Mutations in an antibody Fv against a Mesorhizobium alhagi DUF6894 protein

Target, the DUF6894 domain-containing protein from Mesorhizobium alhagi: MPRYFYDLESNGQIVLDKEGLDLAGIDAARDEAIDALTTMFPELVADTDRRALAANVRGETGSLLFKVFLTIEVIRAH

Starting Fv, numbered sequentially along each chain: VH: DVQLQESGPGLVKPSQSLSLTCTVTGYSDLIGAFYNWIRQFPGNKLEWMGYINDEGRTYYNPSLKSRISITRDTSKNQFFLQLNSVTTEDTATYYCAINYLNRYYWGQGTLVTVSA VL: DIVLTQSPTIMSVSPGEKVTLTCSASSSIRSNFLYWYQQKPGSSPKVWIYSASKLASGVPARFSGSGSGTSYSLTISSMEAEDAASYFCLQSEGRSKTFGGGTKLELK

Backbone model:
Amino acid sequence: MPRYFYDLESNGQIVLDKEGLDLAGIDAARDEAIDALTTMFPELVADTDRRALAANVRGETGSLLFKVFLTIEVIRAH
Amino acid sequence: DVQLQESGPGLVKPSQSLSLTCTVTGYSDLIGAFYNWIRQFPGNKLEWMGYINDEGRTYYNPSLKSRISITRDTSKNQFFLQLNSVTTEDTATYYCAINYLNRYYWGQGTLVTVSA
Amino acid sequence: DIVLTQSPTIMSVSPGEKVTLTCSASSSIRSNFLYWYQQKPGSSPKVWIYSASKLASGVPARFSGSGSGTSYSLTISSMEAEDAASYFCLQSEGRSKTFGGGTKLELK
Repeated sequence: MPRYFYDLESNGQIVLDKEGLDLAGIDAARDEAIDALTTMFPELVADTDRRALAANVRGETGSLLFKVFLTIEVIRAH
Repeated sequence: DVQLQESGPGLVKPSQSLSLTCTVTGYSDLIGAFYNWIRQFPGNKLEWMGYINDEGRTYYNPSLKSRISITRDTSKNQFFLQLNSVTTEDTATYYCAINYLNRYYWGQGTLVTVSA
Repeated sequence: DIVLTQSPTIMSVSPGEKVTLTCSASSSIRSNFLYWYQQKPGSSPKVWIYSASKLASGVPARFSGSGSGTSYSLTISSMEAEDAASYFCLQSEGRSKTFGGGTKLELK
């Protein structure tokens, strides 16, 4: 099974995924990125009006395959 | 690979405070990570105690909120549990755990006995 | 707080039999916040199934998870000796996390 690496990026900082995950293919890698972000995001943003996270998904060669962005922004009316 | 190790005294007297350290190796200062304490009572019941997140915000089990404090020292890659005013009912195996990107890393656990 | 009820508390199963463990929630849970843990004596709990149906790394294909809302299950298609353990469900929706009481699965 191919291995995919999920580097997390927030506020100009990036943490490289040294572990990776074996998945059936790029569609499974996309679904896993979305699942992981949507599972962790509610608790990360519960007390904030703005948070943005990106998962930078890399293949075995180290090349970037795709990015998933998840962003919340609460715009307050006067 | 991420590894966690609990440390602290195995015996605490009633009415005193229980203090534990979790030392983390393999990763440091993860974006979007949650640093948890969980305990397992005699009889195997598991209870989530609380966590501190990557931004230093804490969330506690309501049953413990008046007695519990969780803190981090990012420079030492450690996080800590303090549970005040313990009774014999706080006797349990205490685990530290990190969840990050649907990955879950648990320590091996440390038994803390509360006894006079 | 969401209460998770697991039944039965103890189950004895012969090798090769199908096993179904259940976890019932007092109110609806989004399935991506439902987990199953396996714990063997002397060891810490290990995540076995995440997002209700996804197998953690290294989990044998004979395991599966299903369910939604208030009803979730873990299934073993054919019981093996190494599957004897305690199994716990966990809900992690919101800030309050709760474990089920567990099911001890024994080999008959």

All structures and outcomes here come from calculation, and none has been measured experimentally.

Design 1. Heavy-chain Leu101Lys + light-chain Ser92Gly + light-chain Gly94Ser is predicted to strengthen binding and becomes the running best. In CDR-H3, Lys101 keeps leucine's contact with target Leu8, while its amine adds a hydrogen bond to the target Tyr6 backbone and a salt bridge to Asp17. The CDR-L3 positions at most graze target Glu43, and heavy-chain Tyr59 loses its hydrogen bond to target Asp47. Lysine is a plausible contributor, though this design does not isolate it.

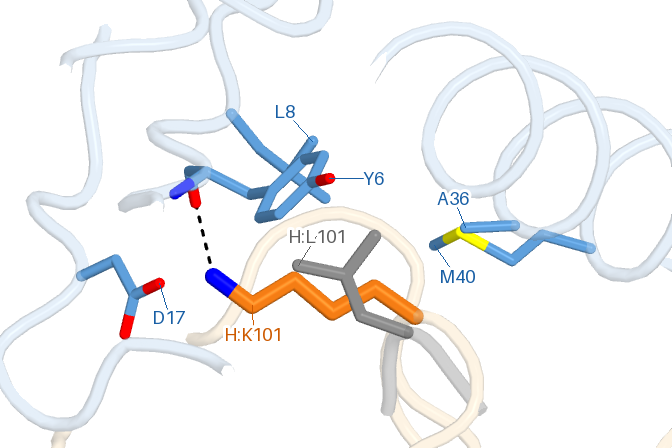
Heavy-chain Leu101Lys, with the old side chain gray, the new one orange, and target residues including Tyr6, Leu8 and Asp17 blue. Each close-up shows one of several predicted models, with close polar atoms joined by dashes; the text goes by what most predictions agree on, which may be fewer bonds.

Design 2. Heavy-chain Glu55Gly is disfavored by the calculation. This CDR-H2 glutamate lies against target Arg51 and forms a salt bridge with it. Glycine has no side chain to do either, which probably explains the decline.

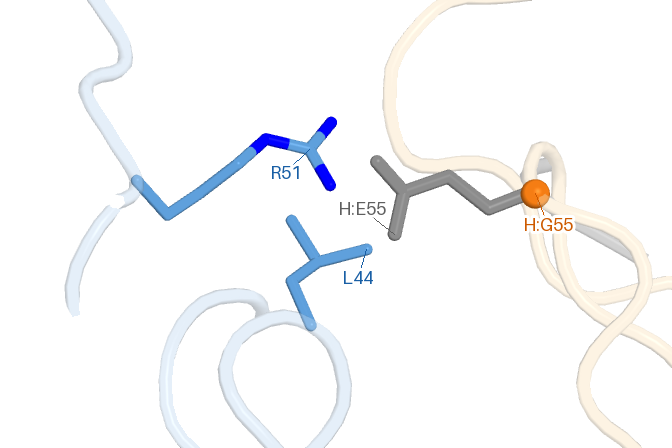
Heavy-chain Glu55Gly with target Leu44 and Arg51.

Design 3. Light-chain Phe33Tyr is predicted to be advantageous and joins the running best. The CDR-L1 ring still rests on target Thr39, and the added hydroxyl hydrogen-bonds to that residue's backbone. The gain likely comes from adding a polar contact without sacrificing packing.

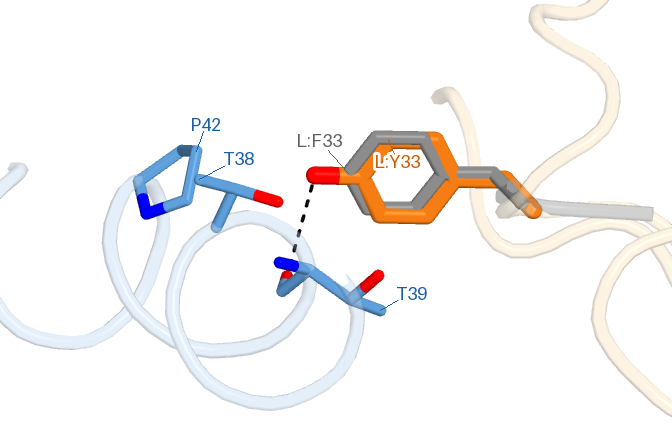
Light-chain Phe33Tyr with target Thr38, Thr39 and Pro42.

Design 4. Heavy-chain Gly32Leu + Lys101Leu + Asn102Arg is predicted to weaken binding sharply. Leu32 in CDR-H1 gains packing against target Leu8, Ser10, Leu44 and Leu53, and Arg102 in CDR-H3 forms salt bridges with target Glu32 and Asp35. However, position 101 loses its polar contacts, and heavy-chain Tyr27 and Ile31 lose contacts along target Ile14 to Leu16. The bulkier residues may displace CDR-H1, but no single mutation can be blamed.

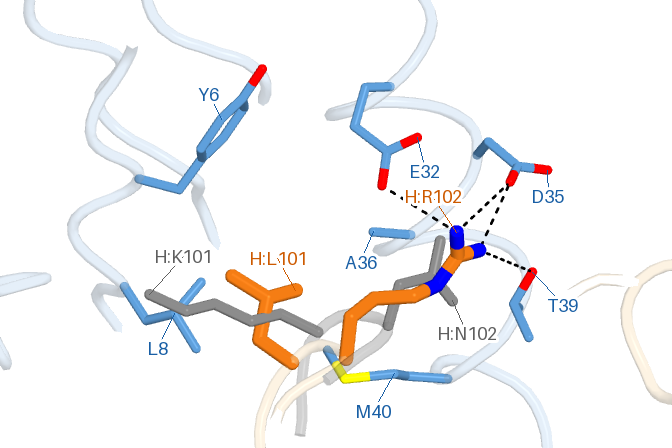
Heavy-chain Asn102Arg and Lys101Leu with target Tyr6, Leu8, Glu32 and Asp35.

Design 5. The calculation strongly disfavors heavy-chain Asp54Asn. The amide is about the size of the CDR-H2 carboxylate it replaces, but the salt bridge to target Arg51 disappears, and neighboring heavy-chain Glu55 no longer lies against that arginine. Some CDR-H1 contacts also go. The negative charge seems to be what matters here.

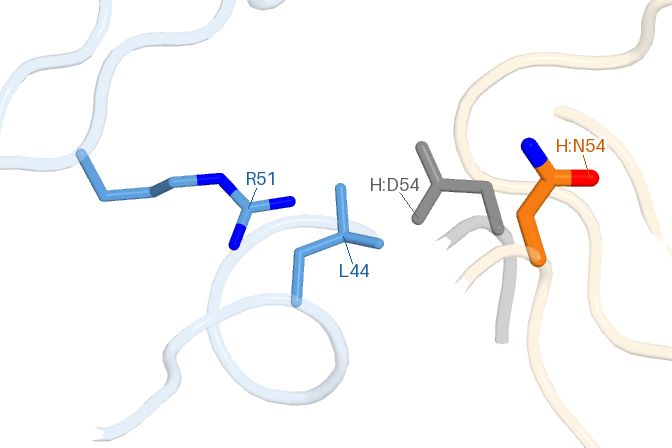
Heavy-chain Asp54Asn with target Leu44 and Arg51.

Design 6. Light-chain Ser51Leu is predicted to be very damaging. The CDR-L2 serine hydrogen-bonds to target Asp35, whereas leucine presses a nonpolar group against this charged residue. The salt bridge from heavy-chain Asp54 to target Arg51 is lost too, suggesting that the disturbance spreads across the interface.

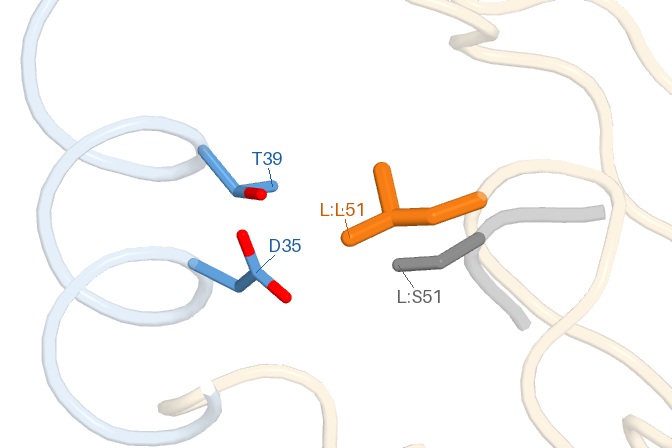
Light-chain Ser51Leu with target Asp35 and Thr39.

Design 7. Heavy-chain Tyr27Asp + heavy-chain Tyr51His + light-chain Tyr35Ile is favored by the calculation and becomes the running best. In CDR-H1, Asp27 trades tyrosine's packing and backbone hydrogen bonds around target Val15 to Lys18 for a salt bridge to Lys18. His51 in CDR-H2 keeps contact with target Glu43 and hydrogen-bonds to it, while Ile35 in CDR-L1 gives up a marginal contact with target Thr39. Light-chain Arg95 takes over the Glu43 salt bridge from light-chain Lys97. The credit belongs to the combination.

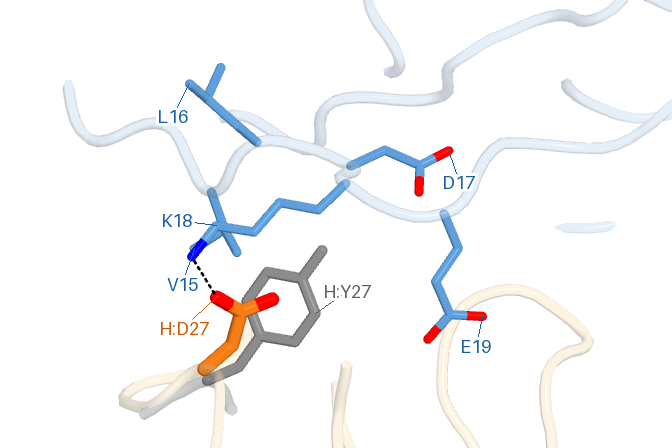
Heavy-chain Tyr27Asp with target Val15 through Glu19, including Lys18.

Design 8. Predicted binding weakens greatly with heavy-chain Arg103Gln. The CDR-H3 arginine forms a salt bridge with target Asp17, while the shorter, neutral glutamine only brushes target Glu19. This acidic part of the target's loop appears to need a positive partner.

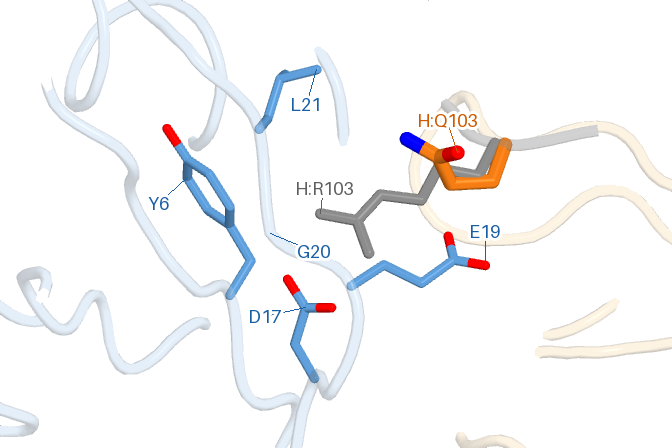
Heavy-chain Arg103Gln with target Asp17, Glu19 and Leu21.

Design 9. Heavy-chain Leu30Ile is predicted to weaken binding. The CDR-H1 leucine makes only glancing contact with target Val15, and isoleucine makes no consistent target contact. So small a difference does not really explain the result.

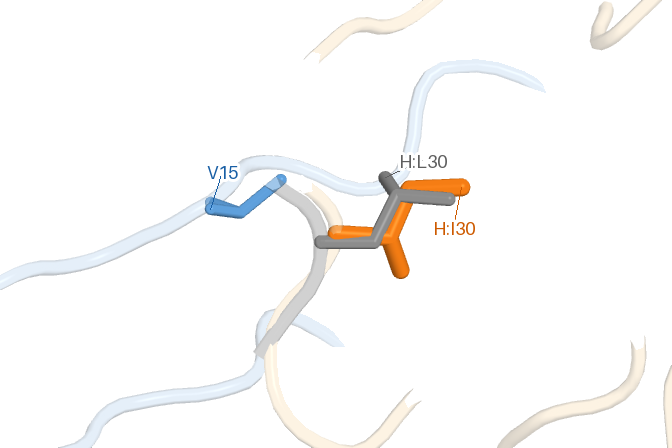
Heavy-chain Leu30Ile with target Val15.

Design 10. Heavy-chain Asp29Glu + light-chain Ser51Asn + light-chain Lys54His is heavily disfavored by the calculation. Position 29 in CDR-H1 stays at the fringe of target Val15, and Asn51 preserves the hydrogen bond to target Asp35. His54 in CDR-L2, shorter than lysine and mostly uncharged, loses the salt bridges to target Glu32 and Asp35. That is the likeliest cause, although it is not tested alone.

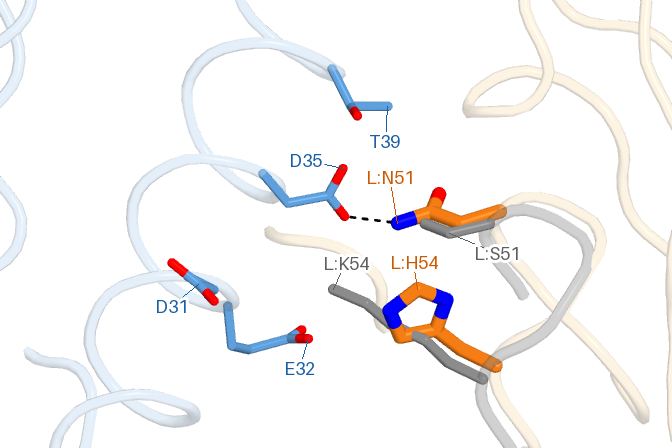
Light-chain Lys54His and Ser51Asn with target Glu32 and Asp35.

Design 11. Heavy-chain Asp29Gly + Phe34Ile + Arg103Glu is predicted to be severely damaging, and the complex cannot be modelled reliably. In the running best, Phe34 of CDR-H1 sits against target Met40, Glu43 and Leu44, and Arg103 pairs with target Asp17. Removing the ring, placing an acid near Asp17 and loosening the loop with glycine could each contribute.

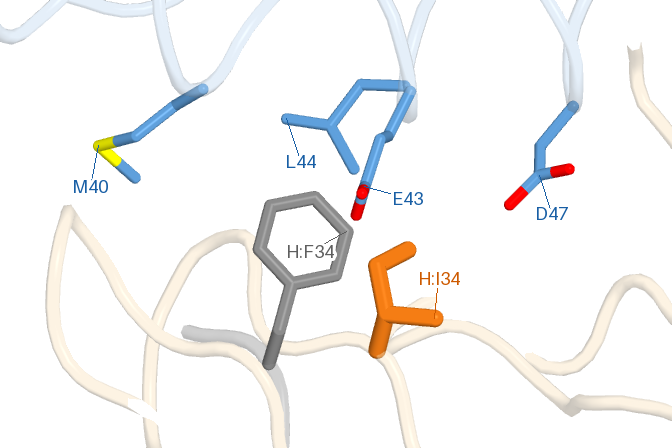
Heavy-chain Phe34Ile with target Met40, Glu43 and Leu44.

Design 12. Light-chain Ser51Leu, now made in the design 7 background, is again predicted to weaken binding greatly. Nonpolar contact once more replaces the hydrogen bond to target Asp35, and this time heavy-chain His51 lets go of target Glu43. Light-chain Lys97 regains its salt bridge to Glu43, apparently without compensating. Both backgrounds point to a poor match between leucine and Asp35.

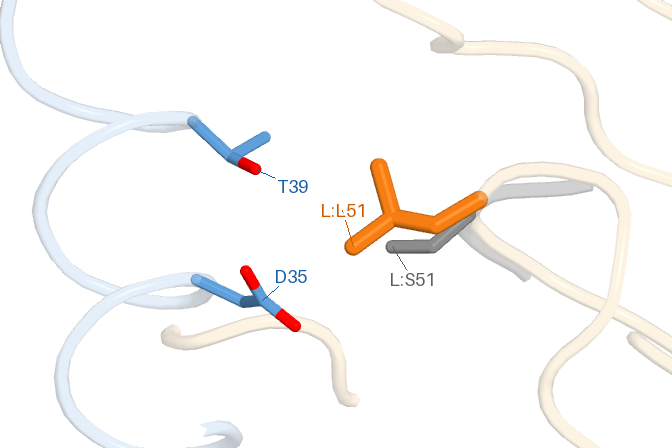
Light-chain Ser51Leu beside target Asp35 and Thr39.

Design 13. The calculation strongly disfavors heavy-chain His51Gln + heavy-chain Tyr105Phe + light-chain Arg95Ser. Gln51 keeps the hydrogen bond to target Glu43 but not the packing. Phe105 in CDR-H3 lacks the hydroxyl that bonds to target Glu19, and Ser95 in CDR-L3 loses the salt bridges to target Glu43 and Asp47. Light-chain Lys97 and heavy-chain Arg57 pick up those acids, but this seems insufficient to offset the combined losses.

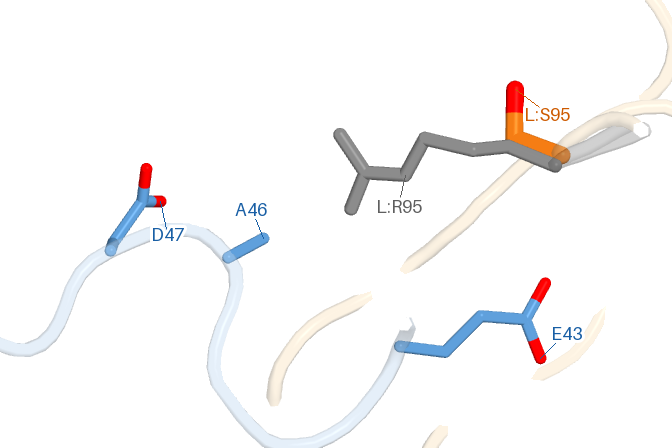
Light-chain Arg95Ser with target Glu43, Ala46 and Asp47.

Design 14. Heavy-chain Lys101Leu alone is predicted to weaken binding. Leucine retains contact with target Leu8 but cannot hydrogen-bond to the target Tyr6 backbone. Lys101 has no salt bridge to target Asp17 in the current running best, so the backbone bond is the likelier source of its advantage. This reversal supports a role for lysine in design 1.

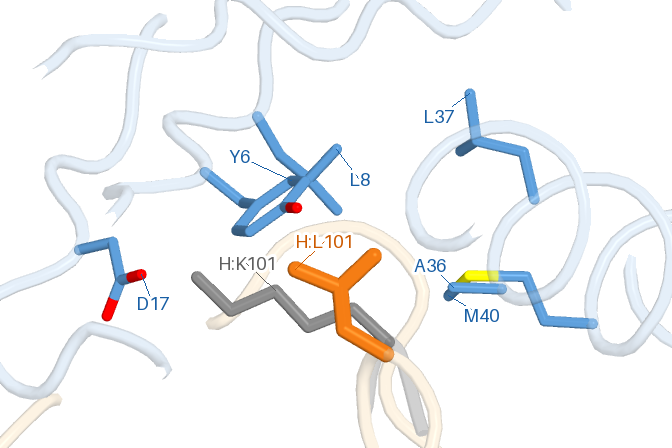
Heavy-chain Lys101Leu with target Tyr6, Leu8 and Asp17.

Design 15. Heavy-chain Ile31Thr + Phe34Tyr + Tyr105Asn is predicted to be highly damaging, leaving no trustworthy model of the complex. Ile31 of CDR-H1 had nestled among target Leu8 to Ser10 and Gln13 to Val15. Threonine there and tyrosine at position 34 bring hydroxyls into largely nonpolar contacts, while Asn105 may be too short to reach target Glu19. Their separate effects are unknown.

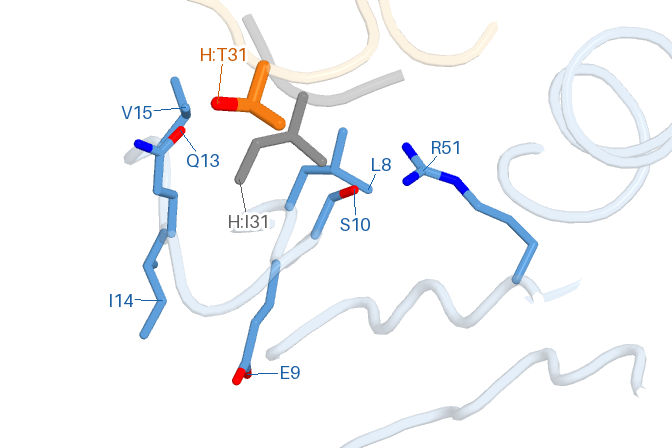
Heavy-chain Ile31Thr with target Leu8 to Ser10 and Gln13 to Val15.

Design 16. Light-chain Tyr50His is predicted to be tolerated, with essentially no change, and is not carried forward. The framework tyrosine rests against target Glu32 and hydrogen-bonds to it, and histidine does neither. Heavy-chain Asn102 gains a hydrogen bond to Glu32, which may make up the difference.

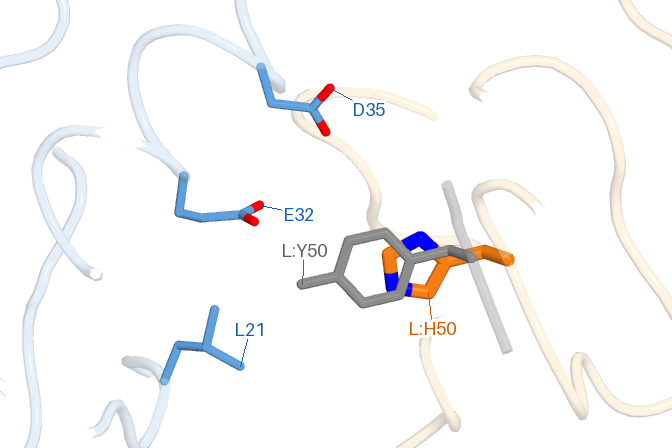
Light-chain Tyr50His with target Leu21, Glu32 and Asp35.

Design 17. Heavy-chain His51Tyr + heavy-chain Lys101Leu + light-chain Arg95Leu is predicted to weaken binding substantially. Tyr51 contacts target Glu43 much as histidine does, and Leu101 again loses the bond to the target Tyr6 backbone. Leu95 stays against Glu43 but forms no salt bridge to it or to target Asp47, though heavy-chain Arg57 now pairs with Asp47. The decline exceeds that in design 14, suggesting an added cost, plausibly from losing Arg95.

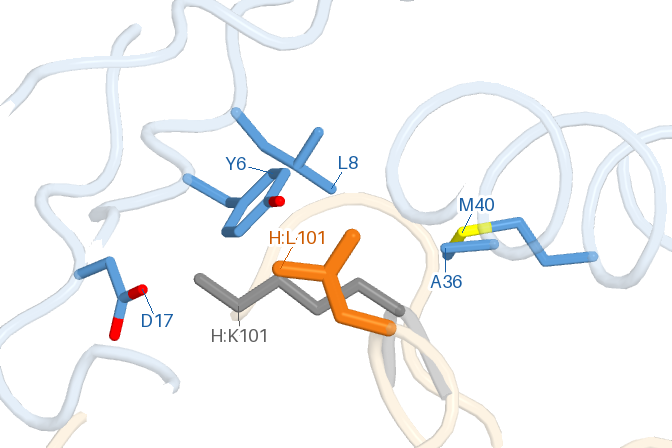
Heavy-chain Lys101Leu with target Tyr6, Leu8, Asp17 and Met40.

Design 7 is the overall best, with a confidently modelled interface and much stronger predicted binding than the starting Fv. It carries heavy-chain Tyr27Asp + Tyr51His + Leu101Lys and light-chain Phe33Tyr + Tyr35Ile + Ser92Gly + Gly94Ser.

Final sequence: VH: DVQLQESGPGLVKPSQSLSLTCTVTGDSDLIGAFYNWIRQFPGNKLEWMGHINDEGRTYYNPSLKSRISITRDTSKNQFFLQLNSVTTEDTATYYCAINYKNRYYWGQGTLVTVSA VL: DIVLTQSPTIMSVSPGEKVTLTCSASSSIRSNYLIWYQQKPGSSPKVWIYSASKLASGVPARFSGSGSGTSYSLTISSMEAEDAASYFCLQGESRSKTFGGGTKLELK

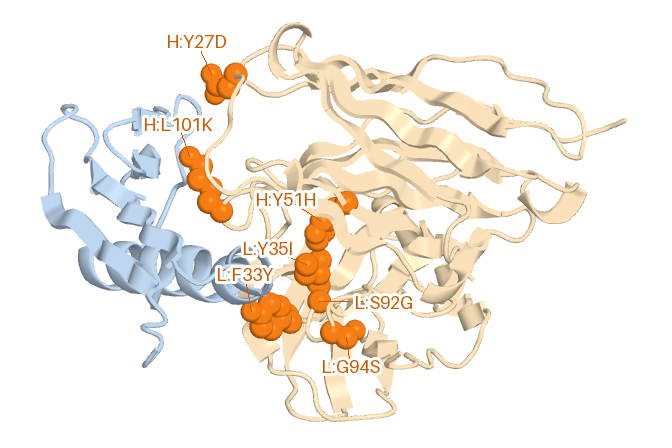
The whole final complex, with the target pale blue, the binder pale orange, and side chains that differ from the start as orange spheres.

Against this target, the predictions favor matched charges around a nonpolar patch. Single mutations support acids at heavy-chain 54 and 55 for target Arg51, and arginine at heavy-chain 103 for target Asp17. They also favor lysine at heavy-chain 101 and tyrosine at light-chain 33, which combine packing with hydrogen bonds to the target backbone at Tyr6 and Thr39, respectively. Light-chain 51 appears to suit a small hydrogen-bond donor facing target Asp35.

Combined mutations suggest, less firmly, keeping positive side chains at light-chain 54 for target Glu32 and Asp35, and at light-chain 95 for target Glu43 and Asp47. The same caution applies to heavy-chain Asp27 for target Lys18, heavy-chain Tyr105 for target Glu19, and hydrophobic heavy-chain Ile31 and Phe34 for the patch around target Leu8, Val15, Met40 and Leu44. Light-chain 50 accepts tyrosine or histidine. The predictions argue against neutralizing the key salt bridges, putting leucine against target Asp35, replacing heavy-chain Leu30 with isoleucine, or adding bulk at heavy-chain 32 and 102 while giving up Lys101.